Target, small ribosomal subunit protein uS19 from Pyrobaculum calidifontis: MSSKEAEAQKGKQGWITPTVIPPEEWGSFRYRGKTLEELLNMPMDEFIKLLPARQRRSLKRGLKPEHRKLLEKIRKAKRLMAQGKKVTIKTHCRDMIILPEMVGLTIHVYNGITYIPVFISPWHIGHYLGEFALTTRIVQHGEPGLKATRSSLHIAAK

Starting minibinder, 69 residues: SKLEEALILWQKYLATLVELAKLYRRIYREFKRRGDEEGARMARRIVRKLRREIARAIEVIEEIIRKLQ

Predicted complex (target, then binder):
Amino acid sequence: MSSKEAEAQKGKQGWITPTVIPPEEWGSFRYRGKTLEELLNMPMDEFIKLLPARQRRSLKRGLKPEHRKLLEKIRKAKRLMAQGKKVTIKTHCRDMIILPEMVGLTIHVYNGITYIPVFISPWHIGHYLGEFALTTRIVQHGEPGLKATRSSLHIAAK
Amino acid sequence: SKLEEALILWQKYLATLVELAKLYRRIYREFKRRGDEEGARMARRIVRKLRREIARAIEVIEEIIRKLQ
Repeated sequence: MSSKEAEAQKGKQGWITPTVIPPEEWGSFRYRGKTLEELLNMPMDEFIKLLPARQRRSLKRGLKPEHRKLLEKIRKAKRLMAQGKKVTIKTHCRDMIILPEMVGLTIHVYNGITYIPVFISPWHIGHYLGEFALTTRIVQHGEPGLKATRSSLHIAAK
Repeated sequence: SKLEEALILWQKYLATLVELAKLYRRIYREFKRRGDEEGARMARRIVRKLRREIARAIEVIEEIIRKLQ
């Protein structure tokens, strides 16, 4: 796993460490041999073939209505931003697969209490949007006293 | 130009870092209010990390601006 992939994964480790990947080296990004520009220019059907099996099967069935609405919202937001307007993208669609056209945007993803701003880098492509907006222990509707129950055994058992 | 595109992208990145820093300062205060010292320490570490990233982003943006002159 490259250091950039490892940095993108840090938010998945159960703490509220946001994934922040600076734009500095985006030009070196490759996804299964494709550049970001190539991914942006390919049809959805071709892009789907590059994804892991679970994501591929999910997208072959077509975008769910809520995912389609989010994608339309993103495209509208990009047009408005091109006109110089400020647009905030908020969503509850945590199971949306990150597509190349989302790169360079900040998407505010709901985590059960609040919206987490997620700056989308190329290394996020193919992951689920909610992977980068993890729930803090404060967000739990459960018992406040459970904050200390995680142990090294839970970490080792992953 | 490539420098102008980079400037725009870095400015978006910086704006997101600032939003995250504000969010995690709020999370820190909530952990402190609830008496969760472990949560508070973690939120503070994240705020400090974000502050360092903000400082770096500002430096990068200033350098890009100088190159555009």

The site spans a proline-rich stretch of the target, from Trp15 to Trp26, and a strand surface bearing Thr106, His108, Pro117 and Phe119. The binder's first helix supplies most of the interface, while its second reaches target Trp15 to Pro18 and Glu24. All structures and outcomes here are computational predictions, untested by experiment.

Design 1 makes the replacements Ala6→Lys/Met42→Glu. Ala6, in the first helix, has no stable target contact, while Met42, in the second, rests against target Trp15. Carrying both, the binder is predicted to be about unchanged in binding, and the starting design is retained. Lys6 finds no partner, and Glu42 only grazes target Trp15 and Ile16. The pose shifts, with binder Lys2 gaining a salt bridge to target Glu25 and binder Tyr24 losing its hydrogen bond to the target Ile16 backbone, so gains and losses may cancel.

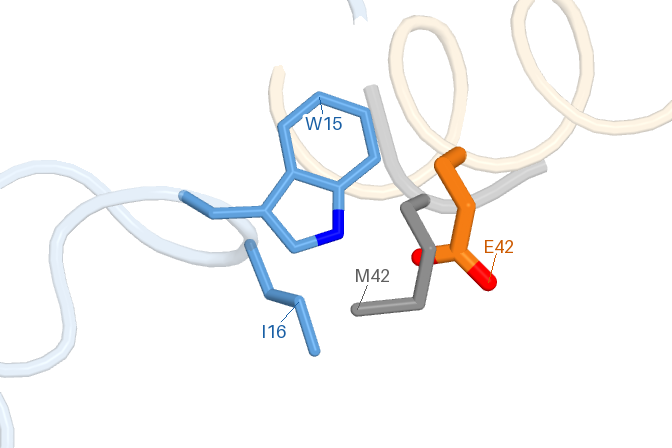
Met42→Glu near target Trp15 and Ile16, with the old side chain gray, the new one orange and target residues blue. The close-ups each come from a single predicted structure, whose polar contacts are dashed; only those that persist from model to model count as bonds in the text.

Design 2 introduces Arg29→Tyr/Met42→Glu/Lys49→Glu/Ile64→Leu. Met42 lies against target Trp15 and Lys49 brushes target Val20, while the other two lack steady contacts. The set leaves the binder slightly stronger in predicted binding and is carried forward. Glu42 still meets target Trp15, the other new residues make no lasting contact, and binder Glu19 now leans on target Pro117. These contacts do not clearly explain the gain.

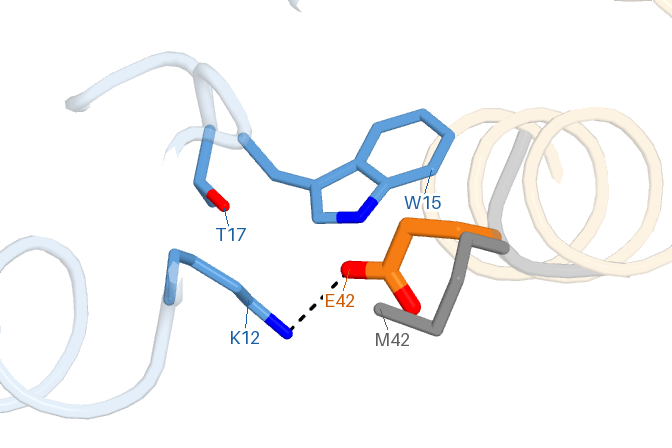
Met42→Glu with target Lys12, Trp15 and Thr17.

Design 3 adds Val18→Ile/Glu53→Lys. Val18 has no regular target partner, and Glu53, in the second helix, just reaches target Pro22. Compared with the best design so far, the pair produces tighter predicted binding and is kept. Ile18 stays out of contact, but in a shifted pose Lys53 hydrogen-bonds to the target Val20 backbone. Lysine can donate a hydrogen bond to a backbone carbonyl whereas glutamate cannot, which may contribute.

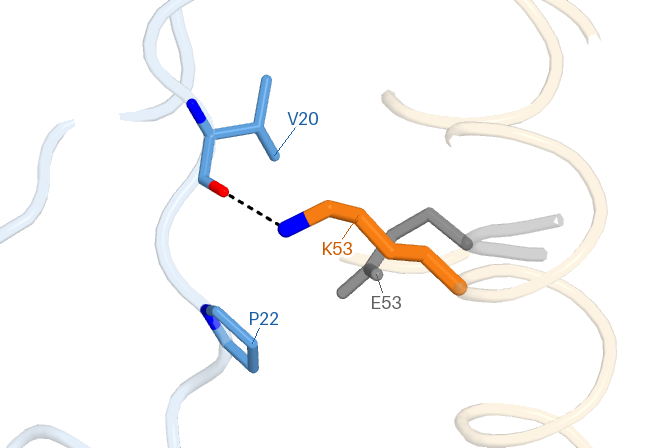
Glu53→Lys beside target Val20 and Pro22.

Design 4 tests Leu9→Val/Lys12→Tyr in the first helix. Leu9 sits among target Pro23, Trp26, Gly104 and Phe119, and Lys12 also touches that phenylalanine. The computed result is essentially no change from the best design so far, and neither replacement is kept. The shorter Val9 loses target Gly104, while Tyr12 reaches target Met81 and hydrogen-bonds to the Val87 backbone. These additions may be offset as the pose moves and binder Asp36 loses a salt bridge to target Arg137.

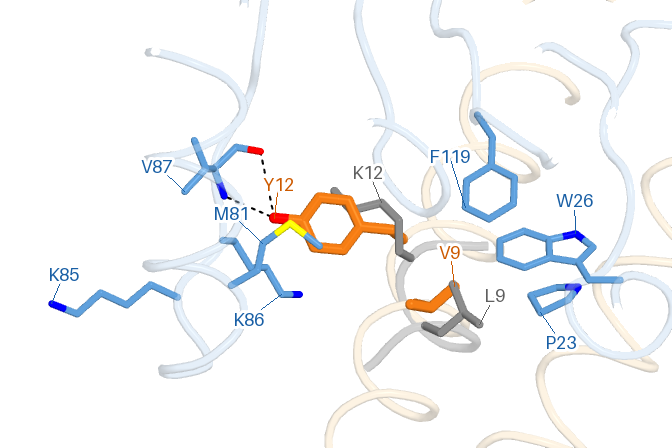
Leu9→Val/Lys12→Tyr among target Pro23, Trp26, Met81, Val87 and Phe119.

Design 5 carries Lys12→Gly/Lys22→Phe. Lys12 lies along target Phe119, whereas Lys22 makes no sustained contact. The variant is modelled as a slightly improved binder and becomes the best design so far. Gly12 only skims target Thr106, Phe22 does not engage the target, and binder Arg56 settles against target Glu24. The lysine at position 12 appears dispensable, but the contacts give no clear cause for the improvement.

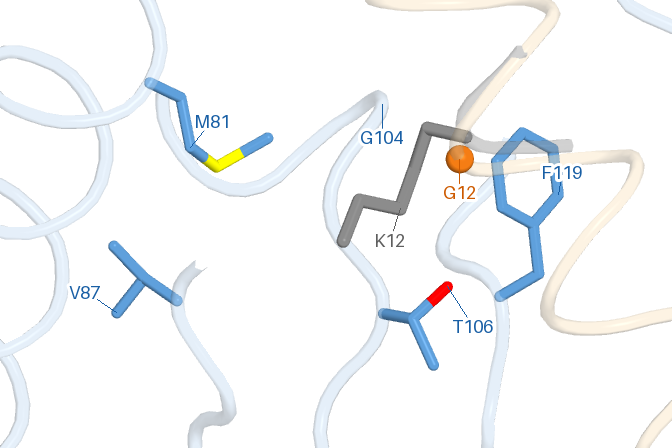
Lys12→Gly with target Met81, Gly104, Thr106 and Phe119.

Design 6 combines Leu9→Ile/Trp10→Tyr/Ile27→Leu/Phe31→Ala. Leu9 occupies the patch around target Trp26 and Phe119, and Trp10 covers target Pro23 and Glu24. Farther along the helix, Ile27 and Phe31 meet target Ile138, and Phe31 also meets target Trp15. The combination is predicted to make the binder bind worse and is dropped. Ile9 loses target Gly104 and Phe119, Leu27 switches to target Trp15, and Ala31 loses contact. Reduced nonpolar coverage probably outweighs a new hydrogen bond from Tyr10 to the target Glu24 backbone.

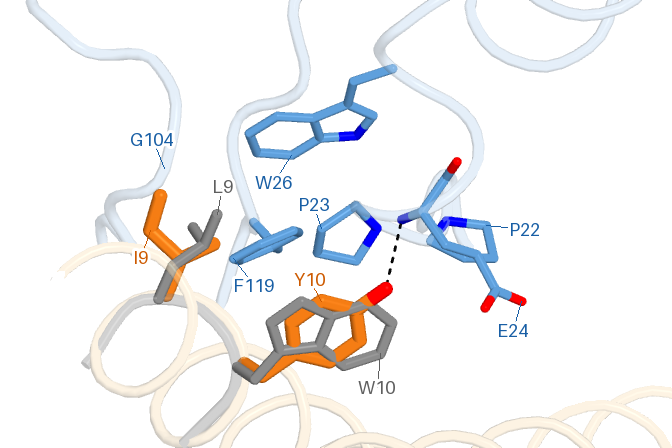
Leu9→Ile/Trp10→Tyr near target Pro23, Glu24, Trp26 and Phe119.

Design 7 reverses two charges through Glu19→Lys/Glu30→Lys. Glu19 hydrogen-bonds to target His108 and lies against both it and Pro117, while Glu30 grazes target Ile138 and His141. Carrying these lysines, the binder is impaired in predicted binding relative to design 5, which stands. Lys19 keeps a hydrogen bond to target His108 but no longer nestles against it, and Lys30 bonds to the target Val139 backbone. Binder Leu20 and Phe31 lose target Pro18 and Ile138 respectively, so poorer packing may be responsible.

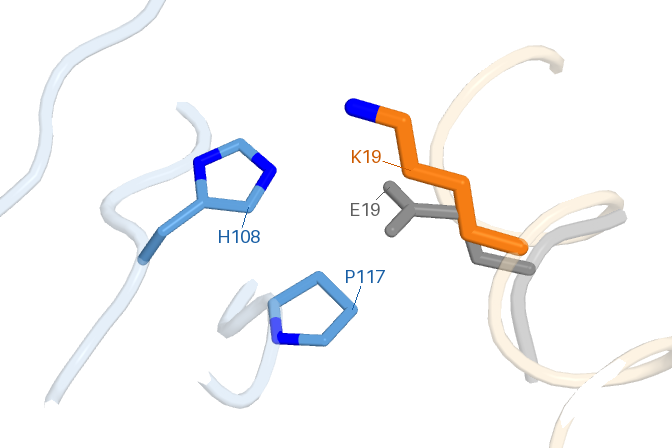
Glu19→Lys beside target His108 and Pro117.

Design 8 restores two starting residues with Glu42→Met/Lys53→Glu. Glu42 lightly touches target Thr17. Lys53 by now forms a salt bridge with target Glu7, bonds to the Val20 backbone and rests on Pro22. The pair leaves a binder predicted to be weaker and is discarded. In the shifted pose Met42 reaches target Ile16, but Glu53 retains only a faint contact with target Pro22. Loss of the lysine's polar interactions is a plausible cause.

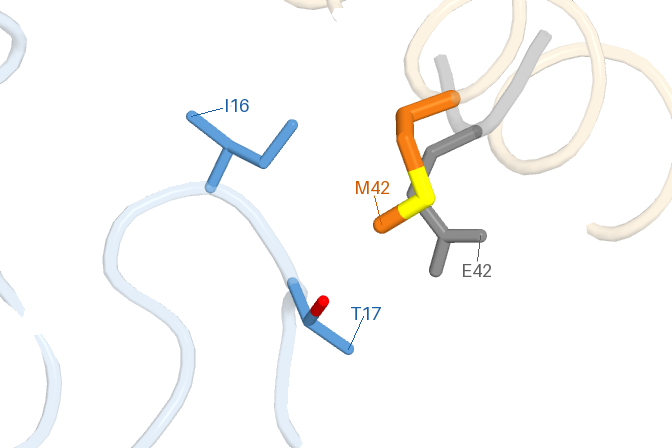
Glu42→Met with target Ile16 and Thr17.

Design 9 introduces Thr16→Phe/Glu30→Tyr. Thr16, midway along the first helix, hydrogen-bonds to target Thr106 and fits against it and Phe119, while Glu30 skims target Ile138 and His141. Compared with the best design so far, the pair produces looser computed binding and is not kept. Phe16 spreads across the target strands without the hydrogen bond, and Tyr30 reaches target Val139, Lys147 and Ala148. The rings may displace the helix, since binder Leu17 loses target Val20 and binder Leu20 loses target Pro18 and Pro117.

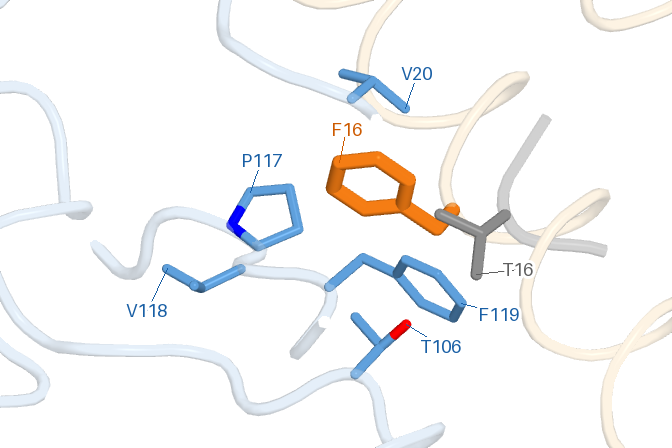
Thr16→Phe among target Val20, Thr106, Pro117, Val118 and Phe119.

Design 10 tests Tyr13→Trp/Arg33→Thr. Tyr13 lies among target Val20, Pro22, Pro23 and Phe119, and Arg33 has marginal contact with target His141. The prediction is a regression from the best design so far, so both are dropped. Trp13 keeps the tyrosine's partners and adds target Ile21, while Thr33 has none. Binder Leu9 loses target Phe119, suggesting that the larger ring disturbs neighbouring packing.

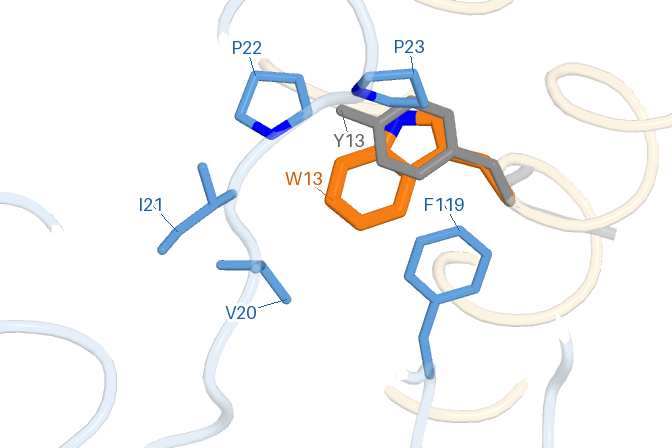
Tyr13→Trp with target Val20, Ile21, Pro22, Pro23 and Phe119.

Design 11 carries Trp10→Lys/Arg34→Lys. Trp10 covers target Pro23 and Glu24, and Arg34, late in the first helix, brushes target Arg137, Ile138 and His141. The variant is modelled as a severely compromised binder and is rejected. Lys10 still touches target Pro23 and forms a salt bridge with Glu24, while Lys34 bonds to the backbone of target Leu146 and Lys147. However, the pose shifts, and binder Tyr24, Phe31 and Ile46 lose interactions along the target's Trp15 to Pro18 loop. A flexible lysine may be a poor substitute for the broad tryptophan ring, although its effect is not isolated.

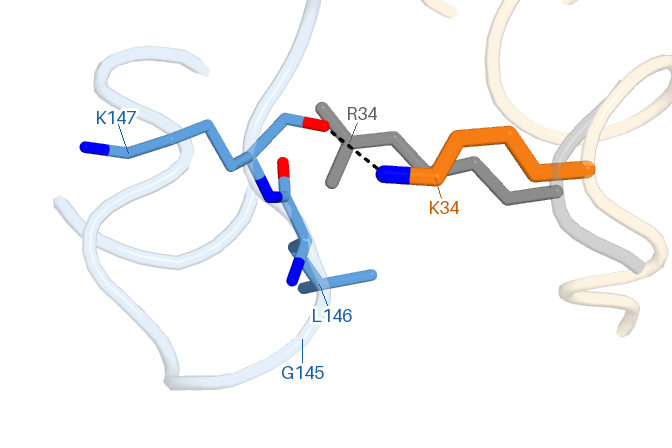
Arg34→Lys near target Gly145, Leu146 and Lys147, with the old binder laid onto the new pose.

Design 12 makes the reversions Ile18→Val/Glu42→Met. Ile18 has no steady partner, and Glu42 just reaches target Thr17. The pair is expected to make the binder bind much as before and is not adopted. Val18 remains out of contact, and Met42 leans on target Ile16. This apparent tolerance points to position 53 as the likelier source of both the gain in design 3 and the loss in design 8.

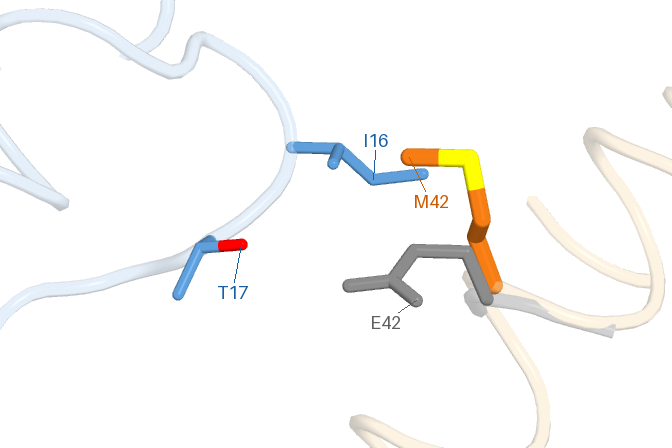
Glu42→Met beside target Ile16 and Thr17.

Design 13 introduces Leu9→Tyr/Arg34→Leu. Leu9 contacts target Pro23, Trp26, Gly104 and Phe119, whereas Arg34 only skirts the loop around target Ile138. Carrying these replacements, the binder is greatly impaired in predicted binding, and design 5 stands. Tyr9 loses target Phe119, while Leu34 lies along target Ile138 to Gln140 and makes a backbone hydrogen bond to His141. Tyrosine may fit the leucine's patch poorly, but the contacts do not explain so large a decline.

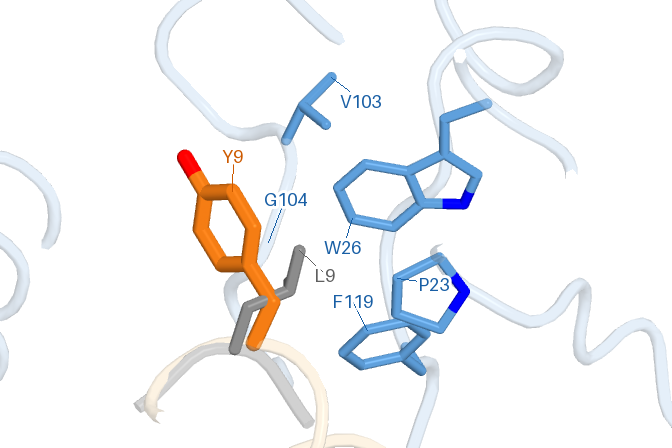
Leu9→Tyr among target Pro23, Trp26, Val103, Gly104 and Phe119.

Design 14 combines Tyr13→Ile/Phe31→Val/Arg34→Trp/Arg56→Lys. Tyr13 touches target Val20, Pro22, Pro23 and Phe119, and Phe31 meets target Trp15 and Ile138. Arg34 grazes the target's Ile138 loop, and Arg56 forms a salt bridge with target Glu24. The set leaves a binder predicted to be about equally good and is not kept. In a shifted pose, Ile13 loses target Pro22, Val31 moves to target Arg137 and Lys56 disengages. Compensation may come from Trp34 lying along target Val139 to His141, and from binder Trp10 gaining target Val20 and Pro22.

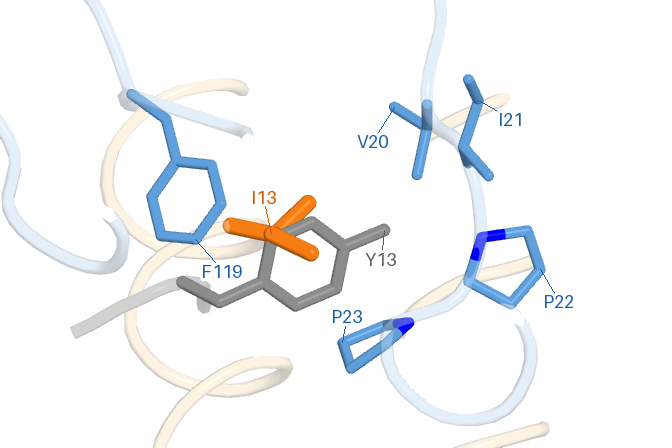
Tyr13→Ile with target Val20, Pro22, Pro23 and Phe119.

Design 15 tests Gly12→Thr/Thr16→Arg, a helical turn apart. Gly12 skims target Thr106, and Thr16 hydrogen-bonds to that residue beside target Phe119. Compared with the best design so far, the pair produces far looser predicted binding and is discarded. The binder cannot be placed reliably, so no new contacts can be assigned. A long, charged arginine may not fit where threonine sat, though Thr12 could also contribute.

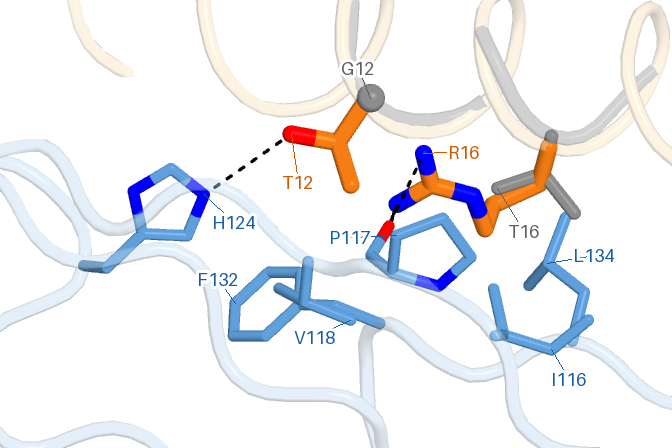
Gly12→Thr/Thr16→Arg near target Ile116, Pro117, Val118 and Phe132, with the old binder laid onto the new pose.

Design 16 carries Gly12→Asn/Glu30→Lys. Both old residues make only glancing contacts, Gly12 with target Thr106 and Glu30 with target Ile138 and His141. The computed outcome is no appreciable change from the best design so far, which is retained. Asn12 touches target Met81 and hydrogen-bonds to Thr106 and the Gly104 backbone, while Lys30 brushes target Val139 and Gln140. The new bonds may merely repay the cost of removing water from polar groups. Tolerance of Lys30 here also implicates Lys19 in the decline of design 7.

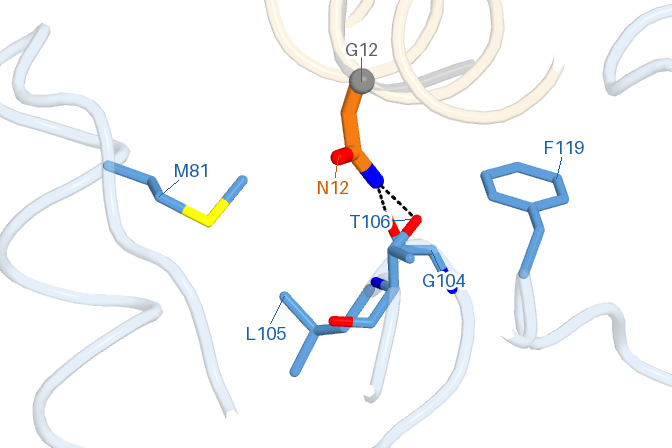
Gly12→Asn beside target Met81, Gly104 and Thr106.

Design 17 introduces Leu20→Ser/Arg34→Val. Leu20 bridges target Pro18 and Pro117, and Arg34 lightly touches the target's Ile138 loop. The variant is modelled as a compromised binder and is dropped. Val34 meets target His141 and makes a backbone hydrogen bond to Arg150, but Ser20 scarcely reaches target Pro117, and binder Tyr24 loses its bond to the target Ile16 backbone. A small polar serine probably cannot replace leucine between the nonpolar proline rings.

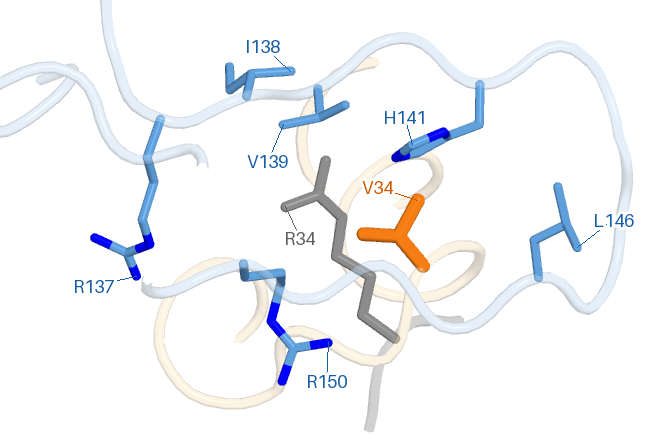
Arg34→Val with target Arg137, Ile138, His141 and Arg150.

Design 18 combines Thr16→Tyr/Arg33→Gln/Gly39→Met/Ile46→Tyr. Thr16 bonds to target Thr106, Arg33 grazes target His141, Gly39 has no stable partner, and Ile46 rests on target Thr17 and Pro18. The set is predicted to make the binder bind worse and is not kept. Gln33 makes no steady contact, Met39 reaches target Lys12, Trp15 and Pro144, and Tyr46 adds a bond to the target Pro18 backbone. Tyr16 covers the strands but loses target Thr106, and binder Leu20 again loses its proline partners. The parallel with design 9 suggests that position 16 accommodates bulky rings poorly.

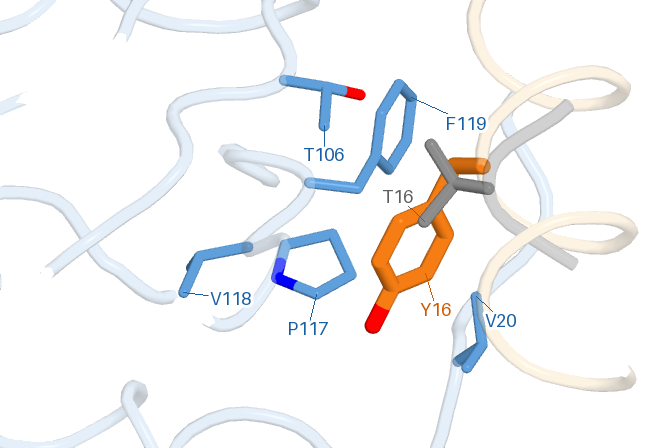
Thr16→Tyr among target Val20, Thr106, Pro117, Val118 and Phe119.

The best overall is design 5, which has a confidently modelled interface and is predicted to bind far better than the start. It carries Lys12→Gly/Val18→Ile/Lys22→Phe/Arg29→Tyr/Met42→Glu/Lys49→Glu/Glu53→Lys/Ile64→Leu.

Final sequence: SKLEEALILWQGYLATLIELAFLYRRIYYEFKRRGDEEGAREARRIVRELRRKIARAIEVIEELIRKLQ

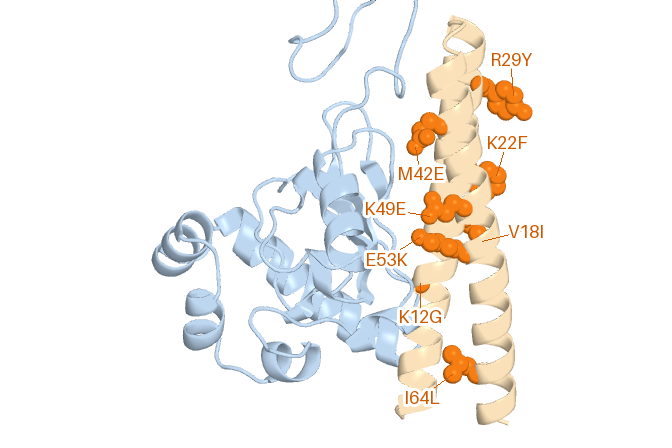
The whole final complex, with the target pale blue, the binder pale orange and side chains that differ from the start as orange spheres.

The predictions favor a largely nonpolar face on the binder's first helix. Leucine suits position 9, against target Trp26 and Phe119, and position 20, between target Pro18 and Pro117. Binder Trp10, Tyr13 and Leu17 cover the target's Val20 to Glu24 stretch, although isoleucine at 13 is tolerated in one combination. Binder Ile27 and Phe31 extend this face to target Ile138, and binder Ile46 adds cover for target Pro18.

The favored polar residues are a compact Thr16 bonded to target Thr106, Glu19 at target His108, and Tyr24 at the target Ile16 backbone. On the second helix, Lys53 engages target Glu7 and the Val20 backbone, and Arg56 pairs with target Glu24. Binder positions 12, 18 and 42 appear more permissive. Although the replacements come in groups, the predictions argue against bulky residues at 16, serine at 20, tyrosine at 9, tryptophan at 13, lysine at 10 or 19, and glutamate at 53. They favor preserving the central packing over adding contacts with the target loop beyond Ile138.